Target, a SpoIIAA-like protein from Pseudomonadota: MSVRFTIDHAARFVHAVAEGVCTLKDLEDYLDQIVVQGAMPYRKLWDCSQAKYQYTDADVMEVGARVSVYANMDPRGPIAIVATSPSTIEASLRFANLGGAKRPVKVFSTEAEARRWLFSQPEN

Starting nanobody (VHH), numbered sequentially along the chain: QVQLVESGGGLVQAGDSLRLSCAASGRTSRLKAVGWFRQALGKEREFVAVILWLFGTTYYTDSVKGRFTISRDNAKNTVYLQMNSLKPEDTAVYYCARLVNVRGSNQYDPSSYDYWGQGTQVTVSS

Structure prediction before any mutation:
């Protein structure tokens, strides 16, 4: 299991950690949960520092098309990404921007900086 | 308005298999999950299985893992529950349900579901 996450409804906060080889199924499982639990508007902290991604641009586009069905009902909350390598940063940003979402997204080299920025954002 | 109709229940012996079907009349836009729940005589309705609609992720209660499989046929607007190696403790009325409106809870809770079928009886004898 390369993606672990918790959804805190009281705090309206999602913490996800991606480690090792992350497959398309790992991301789909995550998104299924975000949608079914109503967490699309929550603040999201993505720790991608140890992640490598095993899917294509075409895969990401198809996922984005499916997710867009839900975008107009639930505004998407801000995402803070922890990542340092250029390829991981690029892949994480591509995933964060699925379905043409317009929401704050920012990359940080440390979790501490990511959390400070994330919780400074307006709530949805 | 969506109407859900379960079918496929019946009386079988322990070890037998059944396949339940849940057909929906009409479309449910923004469908998020379809679940199966069961209610044994004198007990509360309990979670059995769910399929999440966006990507098809499935979850099962522990007592049915490895024996039951939830699946879907989008062309027929139908969800199935294949029940293998049935046991007397599986005896219950089985209900299908659709989750459309999110309430900040999870897919295991019956109160999260908007639309329910009338139920189909499954009876497993020794």
């Amino acid at each position: 299991m390369s993606v672990r996450f918790t959804i805190d409804h009281a705090a309206r906060f999602v913490h996800a950690v991606a480690e090792g080889v992350c497959t398309l199924k790992d991301l789909e499982d995550y998104l299924d949960q975000i949608v079914v639990q109503g967490a699309m508007p929550y603040r999201k902290l993505w720790d991608c520092s140890q992640a490598k991604y095993q899917y294509t641009d075409a895969d990401v586009m198809e996922v984005g098309a499916r997710v867009s069905v839900y975008a107009n009902m639930d505004p998407r909350g801000p995402i803070a990404i922890v990542a340092t390598s250029p390829s991981t940063i690029e892949a994480s940003l591509r995933f964060a921007n699925l379905g043409g979402a317009k929401r704050p997204v920012k990359v940080f080299s440390t979790e501490a900086e990511a959390r400070r920025w994330l919780f400074s954002q307006p709530e949805n | 308005q969506v109407q859900l109709v379960e079918s496929g229940g019946g009386l079988v012996q322990a070890g037998d298999s059944l396949r339940l079907s849940c057909a929906a009349s009409g479309r449910t836009s923004r469908l998020k999950a379809v679940g199966w729940f069961r209610q044994a005589l004198g007990k509360e309705r309990e979670f059995v299985a769910v399929i999440l609609w966006l990507f098809g992720t499935t979850y099962y209660t522990d007592s049915v893992k490895g024996r039951f499989t939830i699946s879907r046929d989008n062309a027929k607007n139908t969800v199935y529950l294949q029940m293998n190696s049935l046991k007397p403790e599986d005896t219950a009325v089985y209900y299908c349900a659709r989750l459309v409106n999110v309430r900040g809870s999870n897919q295991y809770d019956p109160s999260s579901y908007d639309y329910w079928g009338q139920g189909t009886q499954v009876t497993v004898s020794s």

Every structure and binding outcome described here was computed rather than measured.

## Design 1: T57->R

The T57->R replacement in CDR2 was predicted to be beneficial. Threonine had hydrogen-bonded to target D29 and D32, whereas arginine formed salt bridges with target E28 and D29. These presumably outweighed the nearby positive charge of target K25 and the loss of hydrogen bonds from binder L54, F55 and Y59. This design became the reference, the basis for further replacements and comparisons.

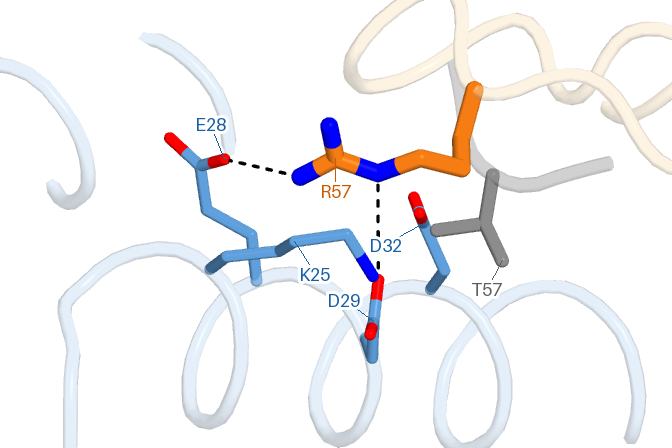
T57->R beside target K25, E28, D29 and D32, with the old side chain gray, the new one orange and target residues blue. The close-ups each come from a single predicted structure, whose polar contacts are dashed; the text counts only contacts that most of the models share.

## Design 2: L54->Q

L54->Q in CDR2 was likely a major setback. Leucine had nestled against target L31, V35, R66, V67 and Y70. Glutamine hydrogen-bonded to the backbone of target L31 but kept only the packing with Y70. A polar amide apparently suited this largely nonpolar patch poorly, and it was dropped.

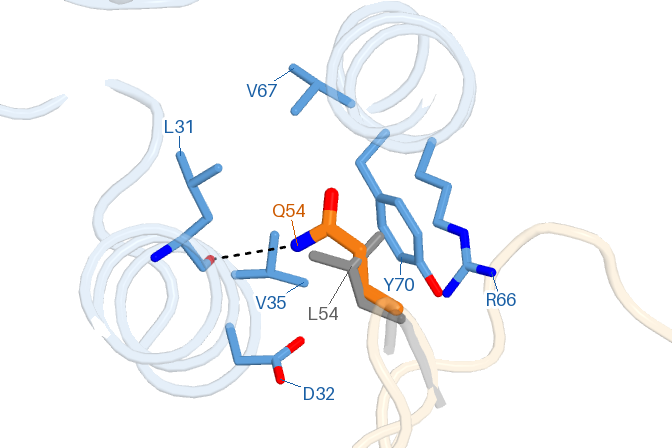
L54->Q with target L31, D32, V35, R66, V67 and Y70.

## Design 3: L31->V, L54->I, R57->S

Modelled binding improved with L31->V in CDR1 and L54->I and R57->S in CDR2. Binder V31 only grazed target Y70, giving up leucine's backbone hydrogen bond. I54 kept nonpolar contact with target V35, R66 and Y70 and added a backbone hydrogen bond to D32. S57 exchanged the salt bridges for close contact and hydrogen bonds with target D29 and D32. Binder R30 also engaged target V69 and Y70.

This comparison could not apportion the credit. All three replacements were carried into the new reference.

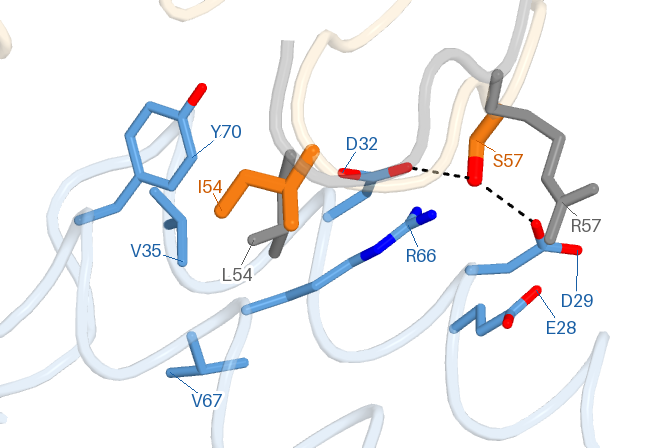
L54->I and R57->S with target E28, D29, D32, V35, R66, V67 and Y70.

## Design 4: Q107->Y

Calculations indicated that Q107->Y in CDR3 disfavored complex formation. Glutamine had hydrogen-bonded to target Q33 and rested against V36. Tyrosine lost that bond, contacted target V35 and V36, and made a backbone hydrogen bond with V36. The binder also adopted a different pose, so no single contact could be blamed. Q107 was retained.

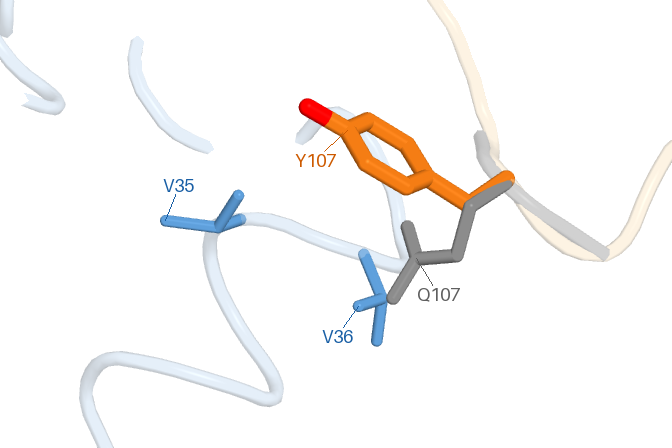
Q107->Y near target V35 and V36, with the old binder laid onto the new pose.

## Design 5: L52->M, V102->T, G104->F

With L52->M in CDR2 and V102->T and G104->F in CDR3, predicted affinity worsened sharply. M52 kept leucine's contacts with target D32 and V36 but lost Q33. T102 only brushed target V36 and G38, where valine had packed, while F104 gained firmer contact with target H9. The backbones of binder I54 and G56 no longer bonded to target D32. The individual effects could not be separated, and the set was discarded.

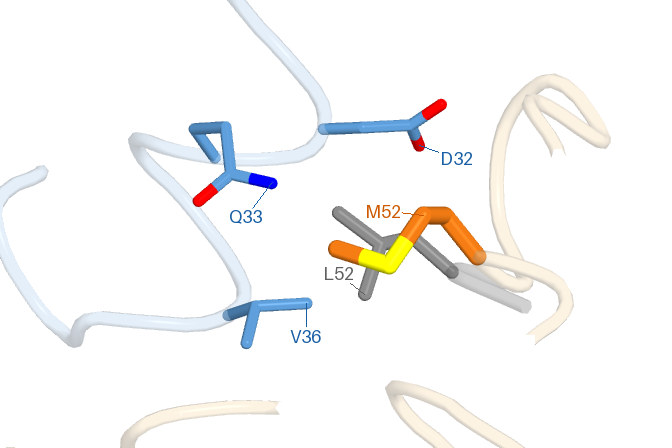
L52->M with target D32, Q33 and V36.

## Design 6: R30->F, F55->H, S105->M

R30->F in CDR1, F55->H in CDR2 and S105->M in CDR3 together were expected to make the binder far inferior to the reference. The complex could not be modelled reliably. In the reference, R30 had hydrogen-bonded to the backbone of target V69, F55 had lain among target E28, L31, D32, V63, R66 and V67, and S105 had been peripheral. Losing either the arginine's bond or the phenyl ring's packing could have contributed.

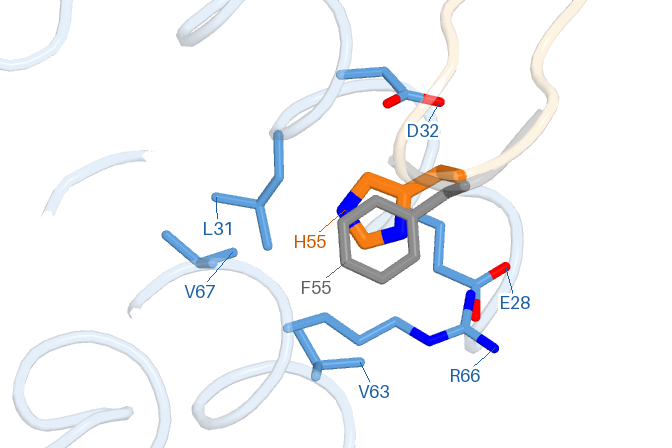
F55->H laid onto the earlier pose, with target E28, L31, D32, V63, R66 and V67.

## Design 7: L52->I

The L52->I variant was computed to be strongly detrimental. Isoleucine still touched target D32 and V36 but, unlike leucine, missed Q33. Nearby, binder I54 shifted its packing from target V35 to D32 and V67 and lost its backbone bond to D32. Branching closer to the backbone may have disturbed the seating of CDR2, although the side chain was no larger.

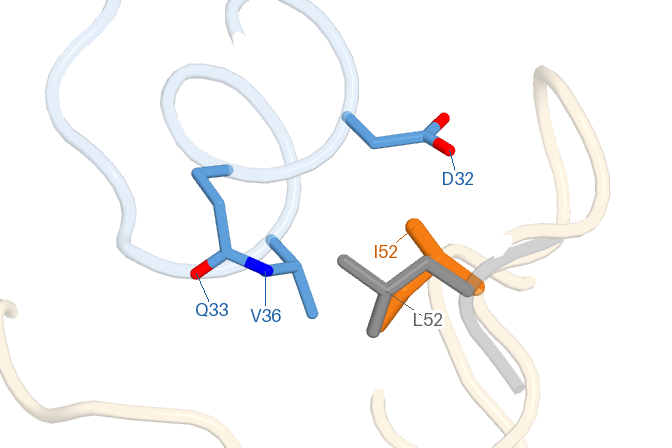
L52->I with target D32, Q33 and V36.

## Design 8: V102->F

V102->F in CDR3 was likely a setback. Valine had sat against target V36 and G38; the ring reached H9, V36 and Q37, and binder K32 gained a salt bridge with target D74. However, binder L52 lost target Q33, and I54 and G56 lost their backbone bonds to target D32. Added bulk at the edge seemingly came at the expense of the CDR2 fit.

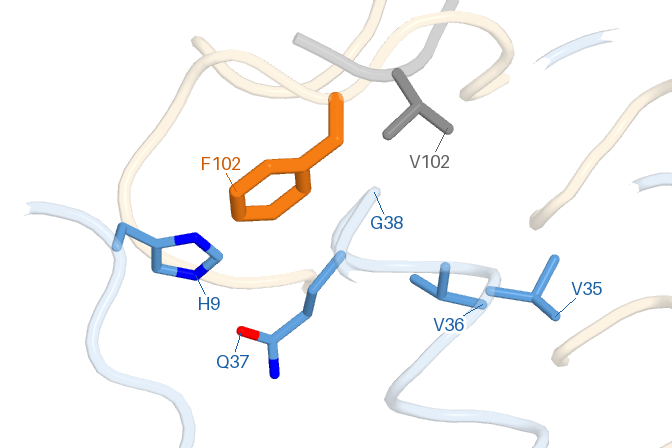
V102->F with target H9, V35, V36, Q37 and G38.

## Design 9: F55->N

Predicted binding of the F55->N variant was severely impaired, and no dependable placement on the target emerged. Asparagine, small and polar, probably could not replace the ring's broad contact with target L31, V63, V67 and their charged neighbors. As a lone replacement, it showed how much the modelled complex relied on binder F55.

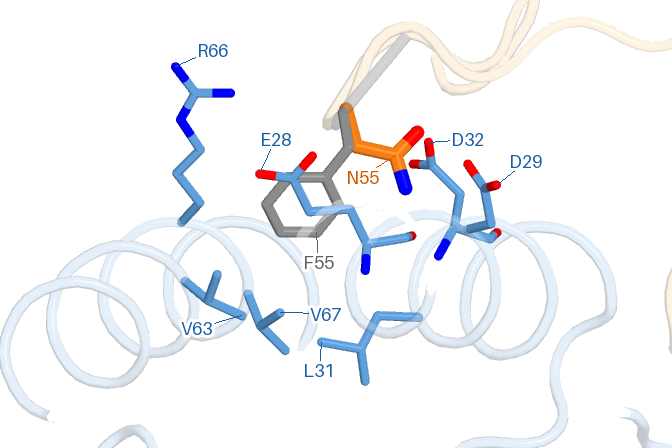
F55->N laid onto the earlier pose, with target E28, D29, L31, D32, V63, R66 and V67.

## Design 10: V31->L, A33->P, F55->I

Calculations indicated that V31->L and A33->P in CDR1, combined with F55->I, strongly disfavored complex formation and left the binding mode uncertain. Binder V31 and A33 had made only glancing contact with target Y70 and V36, respectively. Isoleucine may have been a poor substitute for the flat ring of F55, but proline could also have strained CDR1.

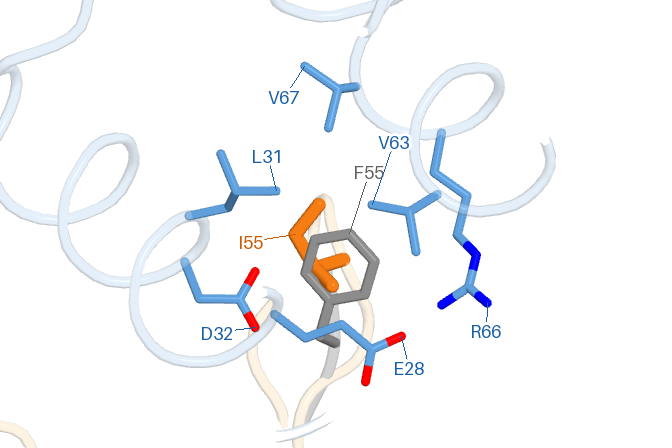
F55->I with target E28, L31, D32, V63, R66 and V67.

## Design 11: Y59->F

After Y59->F in CDR2, computed affinity fell steeply. Tyrosine had both packed against and hydrogen-bonded to target Q33; without the hydroxyl, the ring scarcely reached it. Binder R30 also lost contact with target Y70. The hydroxyl appeared important in this reference, although design 1 had tolerated losing the same bond.

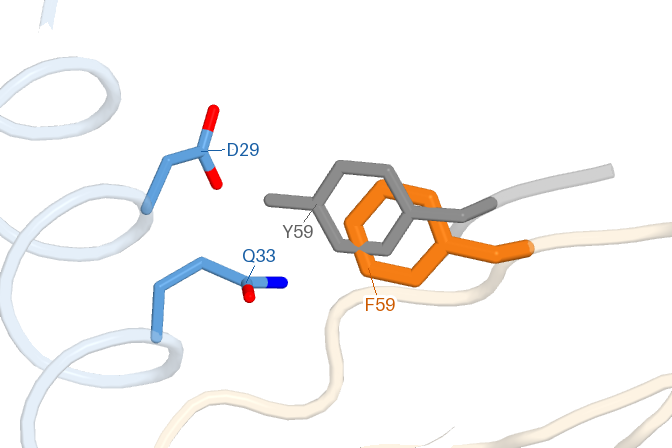
Y59->F with target D29 and Q33.

## Design 12: L52->Y

L52->Y presumably left the binder far inferior to the reference, and the prediction gave no trustworthy arrangement of the partners. The space that leucine filled beside target D32, Q33 and V36 may have been too tight for an aromatic ring. Together with design 7, this suggested a site selective for shape.

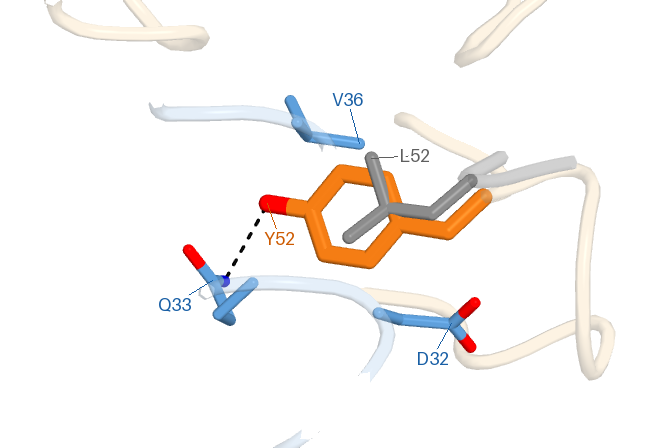
L52->Y with target D32, Q33 and V36.

## Design 13: V102->D

The V102->D replacement was predicted to be inconsequential. Aspartate gave up valine's packing with target V36 and G38, merely skimming G38 and N72. Binder S105 gained backbone hydrogen bonds with target H9 and Q37, perhaps compensating. Position 102 thus seemed more tolerant of charge than of bulk, and the reference kept valine.

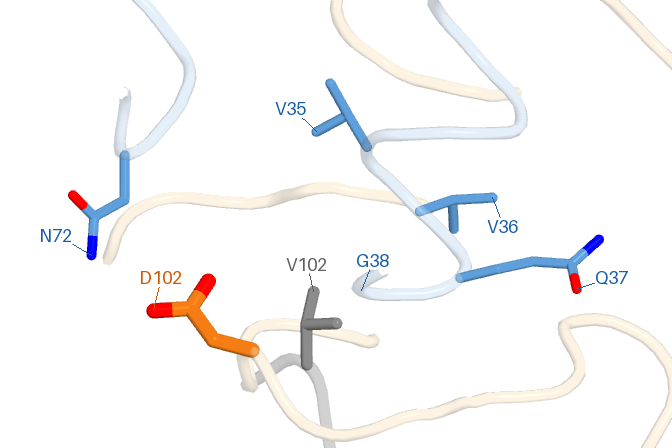
V102->D with target V35, V36, Q37, G38 and N72.

## Design 14: S57->R

S57->R was likely a step backward. Arginine formed a salt bridge with target D29 but lay near target K25 and gave up serine's hydrogen bonds to D32. Binder I54 and F55 lost their backbone bonds to that aspartate too. Although arginine had outranked threonine in design 1, the smaller serine seemed better still, perhaps because it let the loop settle against the acidic patch.

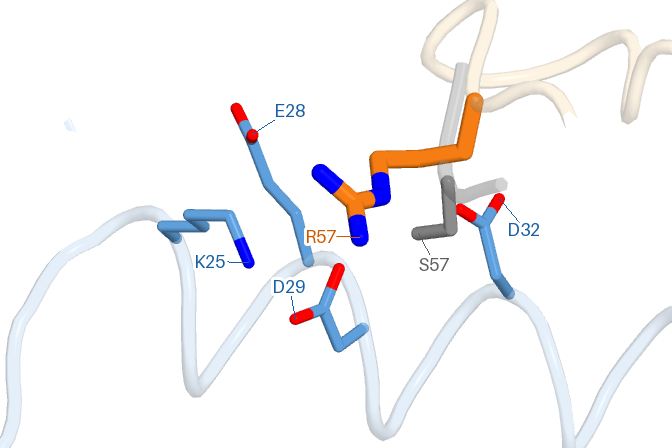
S57->R with target K25, E28, D29 and D32.

## Design 15: I54->G, F55->L, Y108->S

In the model, I54->G and F55->L in CDR2 with Y108->S in CDR3 greatly impaired binding, and no credible complex was obtained. Glycine removed the side chain that had covered target V35, R66 and Y70, and leucine offered less surface than F55. Y108 had only grazed target Q33. Thinning both central hydrophobic residues was a plausible but unproven cause.

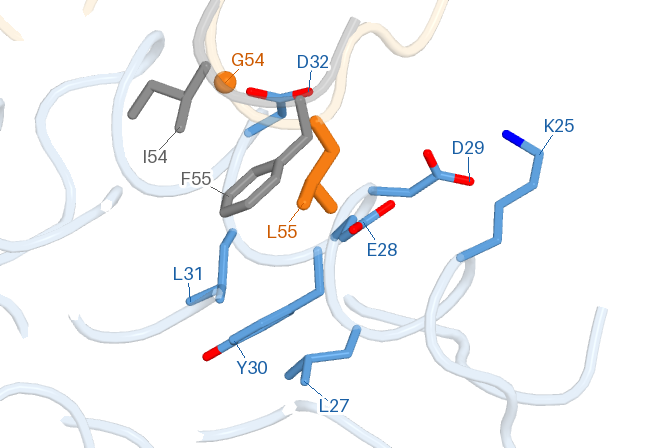
I54->G and F55->L laid onto the earlier pose, with target K25, L27, E28, D29, Y30, L31 and D32.

## Design 16: K32->I, S57->T, Q107->Y

Calculations indicated that K32->I in CDR1, together with S57->T and Q107->Y, heavily disfavored complex formation, leaving the pose unresolved. Binder K32 had lain against target V35 and Y70, S57 had bonded to D29 and D32, and Q107 to Q33. Q107->Y had been unfavorable alone, but the shares of the other two remained unknown.

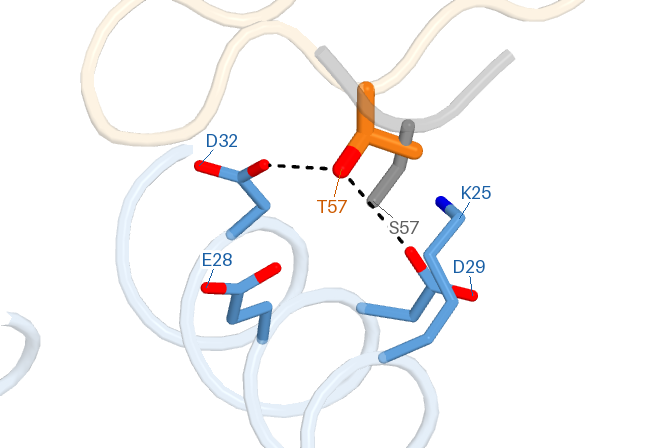
S57->T with target K25, E28, D29 and D32.

## What the target wants

The best binder was design 3, carrying L31->V, L54->I and T57->S relative to the start. It was predicted to bind far better than the starting nanobody, with a confidently modelled interface.

Its sequence: QVQLVESGGGLVQAGDSLRLSCAASGRTSRVKAVGWFRQALGKEREFVAVILWIFGSTYYTDSVKGRFTISRDNAKNTVYLQMNSLKPEDTAVYYCARLVNVRGSNQYDPSSYDYWGQGTQVTVSS

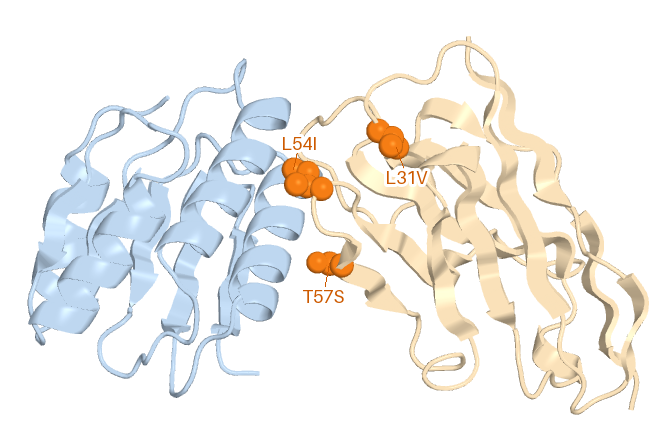
The whole final complex, with the target pale blue, the binder pale orange and side chains that differ from the start as orange spheres.

The predictions favored an interface carried by CDR2 on the target's helices. They preferred phenylalanine at binder position 55, against target L31, V63 and V67; an aliphatic residue at 54, against V35 and Y70; and leucine specifically at 52, beside Q33 and V36. Serine suited position 57, joining the backbone of residues 54 to 56 in bonding to target D32, while tyrosine at 59 and glutamine at 107 supplied hydrogen bonds to target Q33. Binder R30 and K32 flanked target Y70 but were never tested alone.

The predictions argued against polar amides at 54 or 55, isoleucine or tyrosine at 52, removal of the Y59 hydroxyl, and aromatic bulk at 102 or 107. New contacts at the rim did not pay in these models when the CDR2 fit suffered.